The target is LscR, or possibly one domain of it: MQTTGSHGMNEILDQLRKEFATPCPSLSAVRERYFSHLSNDRNLLRKINAGRIDLKVSRTGGSRQGHPFVYLHDLAKYLSAIVTNRAA

The starting binder is an antibody Fv: VH: QVHLVQSGAEVKKPGASVKVSCKASGYTKKFYLIHWVRQAPGQRLEWMGWILPPFNFIRYSQKFQDRVTITRDTSASTAYMELSSLRSEDTAVYYCALDDLADEYGGINIWGQGTMVTVSS VL: DIVMTQSPDSLAVSLGERATINCKSSQNLLSSKDQRNYLAWYQQKPGQPPKLLFYWASTRASGVPDRFSGSGSGTDFTLTISSLQAEDVAVYYCHQDLQTPQTFGGGTKVEIK

Binder residues are labelled HC (heavy chain) or LC (light chain), and unlabelled residues belong to the target. Numbering is sequential along each chain. All structures and effects on binding come from computation, and none has been measured.

The site is largely helical. Initially, HC CDR-H1 and CDR-H2 cover a hydrophobic patch including Ile12, Tyr34, Leu79, Ile82 and Val83, while CDR-H3 reaches His37, Arg52 and Arg86. Each candidate makes one change to the reference, the best design so far, beginning with the starting Fv.

## HC K29D

What does reversing a charge in CDR-H1 do? HC K29D is expected to reduce affinity sharply. HC Lys29 lies against Tyr34, but with aspartate the model cannot place the binder reliably. A long or positive side chain may matter here, though the uncertain structure leaves the cause open.

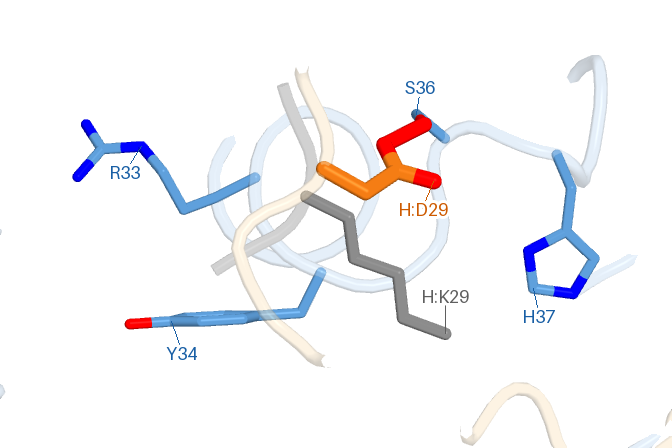
HC K29D is shown with target Arg33, Tyr34, Ser36 and His37, with the old side chain gray, the new one orange and target residues blue. Here and below, any dashes link polar atoms that lie close in one sampled model; the discussion ignores those that don't recur across predictions.

## HC K29R

And arginine at the same position? Predicted binding improves with HC K29R, which becomes the reference. Arginine keeps the length and charge, yet only grazes the stretch from Arg33 to His37. Elsewhere, HC Phe55 gains Leu79 and LC Lys33 meets Asn85, so the benefit may be indirect.

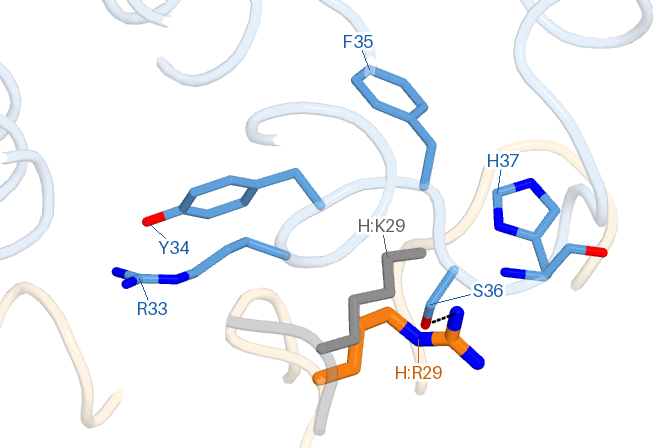
HC K29R appears beside target residues Arg33 through His37.

## LC Q102G

How does CDR-L3 respond to losing a side chain? LC Q102G reduces predicted binding and is dropped. The glutamine hydrogen-bonds to the backbone of Ala88, whereas glycine makes no lasting contact. HC Trp50 and HC Arg59 also lose contacts at Ala87 and Ala88, suggesting a looser hold on the target's tail.

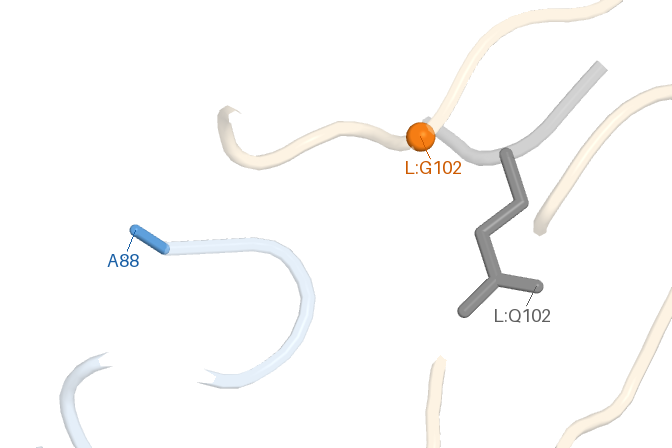
LC Q102G is shown with target Ala88.

## HC P54H

What follows from replacing a CDR-H2 proline with histidine? HC P54H is expected to enhance affinity and is carried forward. Proline merely brushes Gln15. Histidine rests against Gln15 and Tyr34 and hydrogen-bonds to Glu19 and Tyr34. A ring that can both pack and bond seems to suit this polar rim, even though some contacts with Leu16 and Ala88 are lost elsewhere.

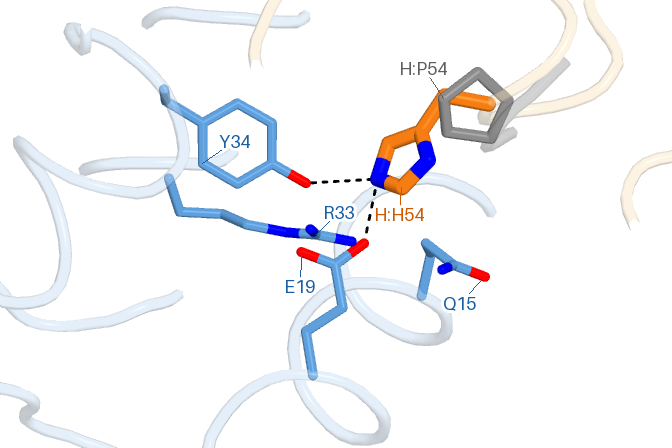
HC P54H is shown among target Gln15, Glu19, Arg33 and Tyr34.

## HC F57L

How does leucine compare with a CDR-H2 phenylalanine? HC F57L leaves predicted binding essentially unchanged, so the reference stays. Leucine retains Gly8, Glu11 and Ile12 but gives up Thr3 and Val83. HC Trp50 picks up Val83, which may compensate for the smaller side chain.

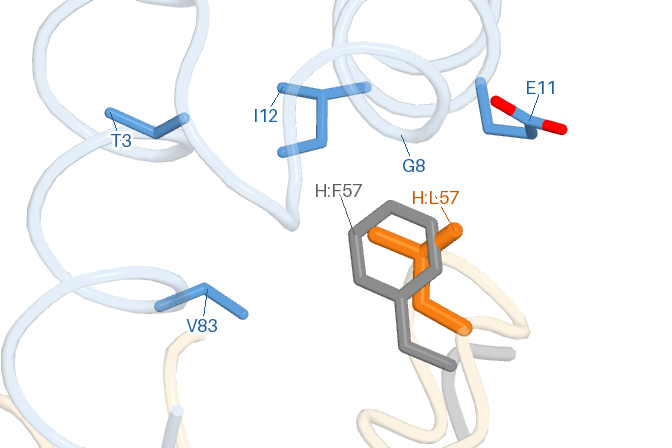
HC F57L appears with target Thr3, Gly8, Glu11, Ile12 and Val83.

## HC L101F

What does an aromatic ring do in CDR-H3? Predicted binding falls steeply with HC L101F, and leucine stays. Phenylalanine keeps leucine's contacts with Ile82 and Arg86 and adds Val83. However, HC Phe55 loses Tyr34 and Leu79, and HC Ala102 loses His37. The ring may gain its contact by unsettling other parts of the interface.

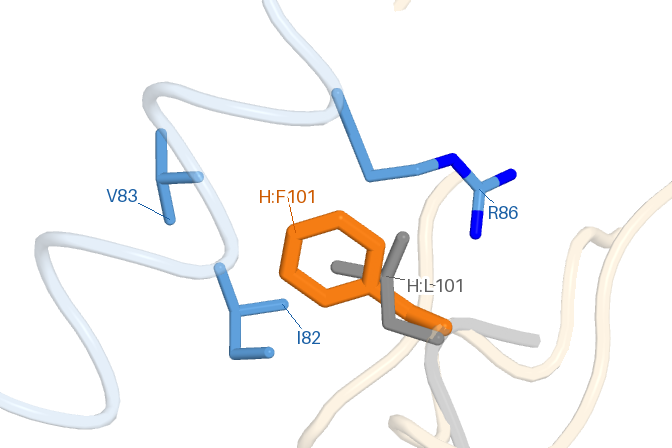
HC L101F is shown with target Ile82, Val83 and Arg86.

## HC F57N

What if a small polar residue replaces HC Phe57? HC F57N is expected to reduce affinity and is set aside. Asparagine forms a hydrogen bond to Glu11 but abandons the ring's broad packing, including Ile12 and Val83. Since leucine is tolerated, hydrophobic coverage probably matters more here than aromaticity.

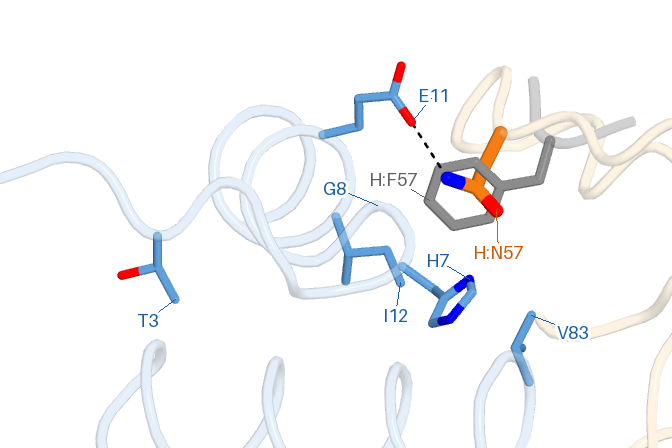
HC F57N appears with target Thr3, His7, Gly8, Glu11, Ile12 and Val83.

## HC L101Y

How does tyrosine fare in place of HC Leu101? HC L101Y greatly reduces predicted binding and is not kept. Tyrosine still lies against Ile82 and Arg86, and contacts form elsewhere with Ala88, but HC Asp103 and HC Glu104 lose their hold on His37. Both aromatic substitutions weaken the loop's contact with His37, suggesting that their shape fits poorly.

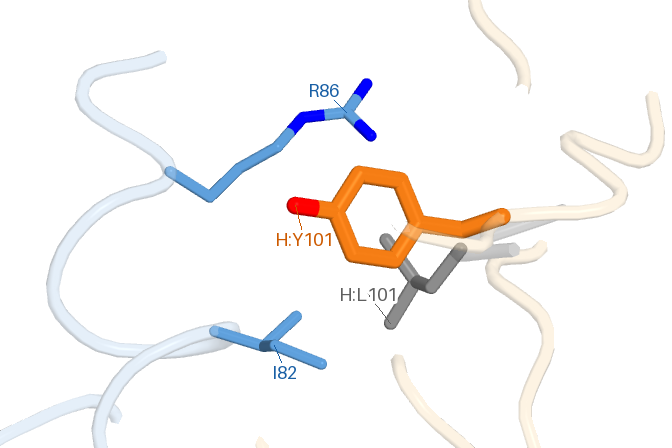
HC L101Y is shown beside target Ile82 and Arg86.

## HC F31D

What happens when aspartate replaces a CDR-H1 phenylalanine? A large loss of affinity is predicted for HC F31D, so the reference stands. HC Phe31 nestles against Leu79, Ile82 and Val83, while the aspartate candidate has no dependable modelled arrangement. Trading that packing for a charge on a nonpolar surface is the likely cost.

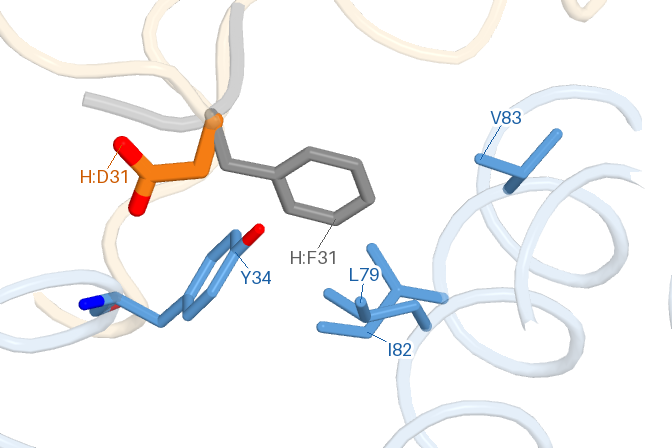
HC F31D is shown with target Tyr34, Leu79, Ile82 and Val83.

## HC L52I

What does moving a side chain's branch point do? With HC L52I, predicted binding is reduced, and leucine remains. Isoleucine turns a glancing contact with Val83 into real packing. Meanwhile, HC Asp103 loses its hydrogen bond to His37 and salt bridge to Lys47, and HC Glu104 leaves His37. These losses in CDR-H3 may outweigh the local gain.

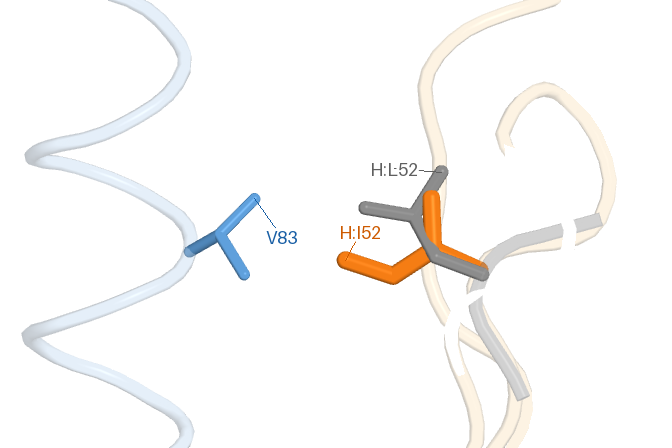
HC L52I appears next to target Val83.

## LC K33Y

How does tyrosine compare with lysine in CDR-L1? LC K33Y improves predicted binding and gives the new reference. Lysine scarcely reaches Asn85, whereas tyrosine lies against Ile82, Asn85 and Arg86. The ring plausibly offers a broader surface while removing a positive charge near Arg86. That arginine loses its salt bridge with HC Asp99 and its packing with HC Leu101, but gains backbone hydrogen bonds involving HC Leu101 and HC Ala102.

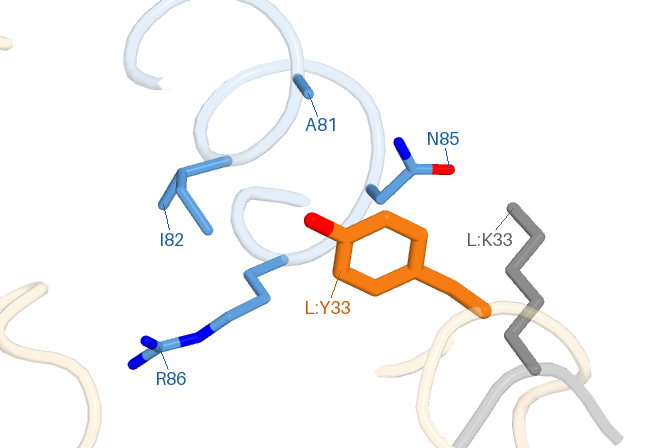
LC K33Y is shown with target Ala81, Ile82, Asn85 and Arg86.

## LC L98V

What is the effect of shortening a CDR-L3 leucine? Predicted binding is about the same with LC L98V, which is not adopted. Both residues only skim Ala88, so there is probably little to gain or lose from this swap.

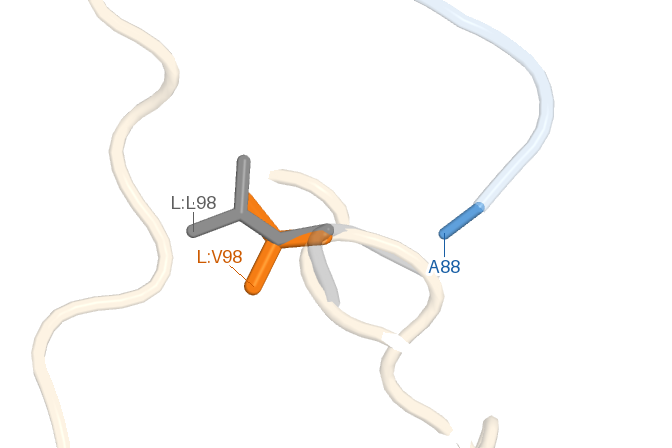
LC L98V appears with target Ala88.

## HC F55V

What if valine takes the place of HC Phe55? HC F55V is expected to reduce affinity substantially and is discarded. Phenylalanine spans Ile12, Gln15, Tyr34 and Leu79, but valine reaches only Ile12 and Gln15. HC Phe31 also loses Ile82. Hydrophobicity alone seems insufficient without the reach to bridge these separate stretches of the target.

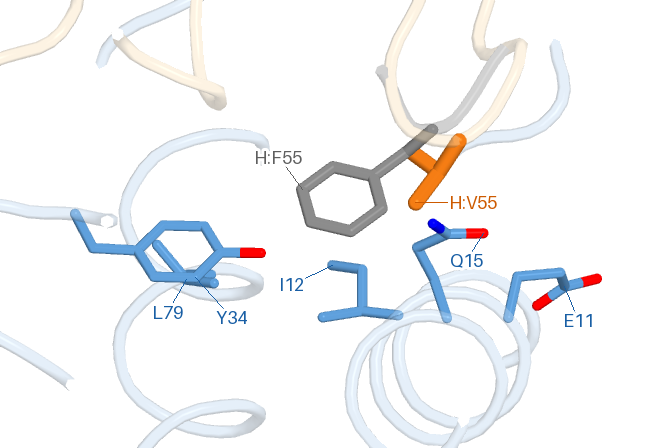
HC F55V is shown among target Glu11, Ile12, Gln15, Tyr34 and Leu79.

## LC Y38W

How does a larger ring behave in CDR-L1? LC Y38W lowers predicted binding markedly, so tyrosine stays. Either ring lies against Arg86, but with tryptophan the backbone hydrogen bond between HC Ala102 and Arg86 disappears, along with contacts to Ala87 and Lys47. The extra bulk may disturb how Arg86 sits between the chains.

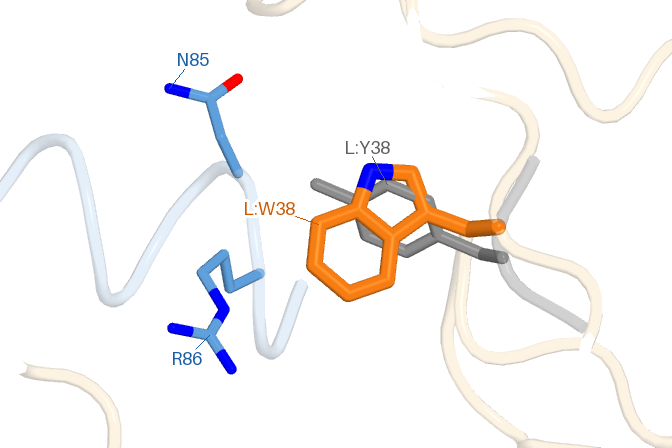
LC Y38W appears with target Asn85 and Arg86.

## HC H54D

What does aspartate do in place of HC His54? HC H54D is expected to reduce affinity, and histidine is retained. Like the original proline, aspartate only brushes Gln15, forfeiting histidine's packing and its hydrogen bonds to Glu19 and Tyr34. Its charge may also be unwelcome near Glu19. New hydrogen bonds from HC Arg29 to Tyr34 and His37 apparently do not compensate.

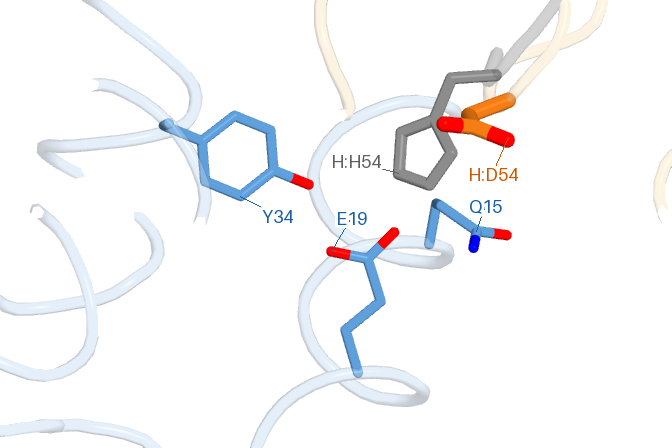
HC H54D is shown with target Gln15, Glu19 and Tyr34.

## HC L101V

What about a smaller residue in place of HC Leu101? Predicted binding drops sharply with HC L101V, leaving the reference in place. Valine keeps Ile82 but loses the backbone hydrogen bond to Arg86, and HC Leu33 and HC Trp50 lose Ala87. With both larger and smaller residues faring poorly, this position appears to need leucine's particular size and shape.

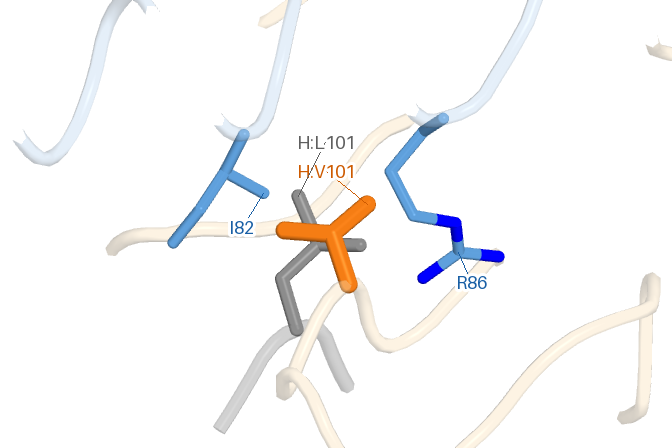
HC L101V is shown beside target Ile82 and Arg86.

The best design combines HC K29R, HC P54H and LC K33Y, and its predicted binding is greatly improved over the start, with a confidently modelled interface: VH: QVHLVQSGAEVKKPGASVKVSCKASGYTRKFYLIHWVRQAPGQRLEWMGWILPHFNFIRYSQKFQDRVTITRDTSASTAYMELSSLRSEDTAVYYCALDDLADEYGGINIWGQGTMVTVSS VL: DIVMTQSPDSLAVSLGERATINCKSSQNLLSSYDQRNYLAWYQQKPGQPPKLLFYWASTRASGVPDRFSGSGSGTDFTLTISSLQAEDVAVYYCHQDLQTPQTFGGGTKVEIK

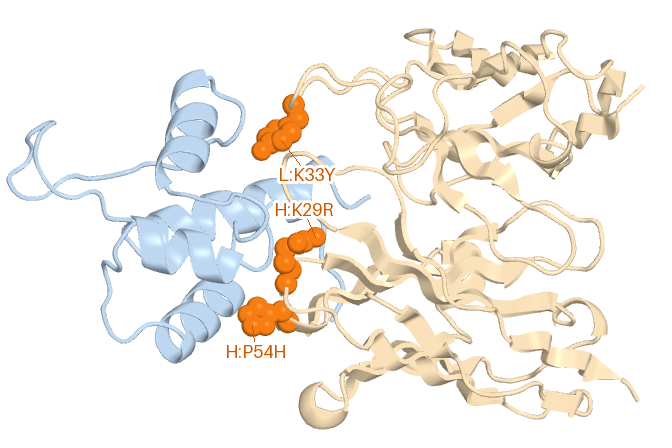
The whole final complex shows the target in pale blue and the binder in pale orange, with side chains that differ from the start as orange spheres.

The predictions favor broad hydrophobic coverage of Ile12, Tyr34, Leu79, Ile82 and Val83, supplied by HC Phe31, HC Phe55 and either phenylalanine or leucine at HC 57. At the rim, they favor histidine at HC 54 to bond with Glu19 and Tyr34, and arginine at HC 29. Around Ile82 and Arg86, they prefer leucine at HC 101 and tyrosines at LC 33 and LC 38. Glutamine at LC 102 appears to support the hold on the target's tail, while acidic HC Asp103 and HC Glu104 engage His37 and Lys47 in the final model.

The predictions argue against aspartate at HC 29, 31 or 54, a small polar residue at HC 57, shrinking HC Phe55, resizing HC Leu101 or enlarging LC Tyr38. Even a conservative swap such as HC L52I is disfavored, so a new local contact should be weighed against what the other loops lose.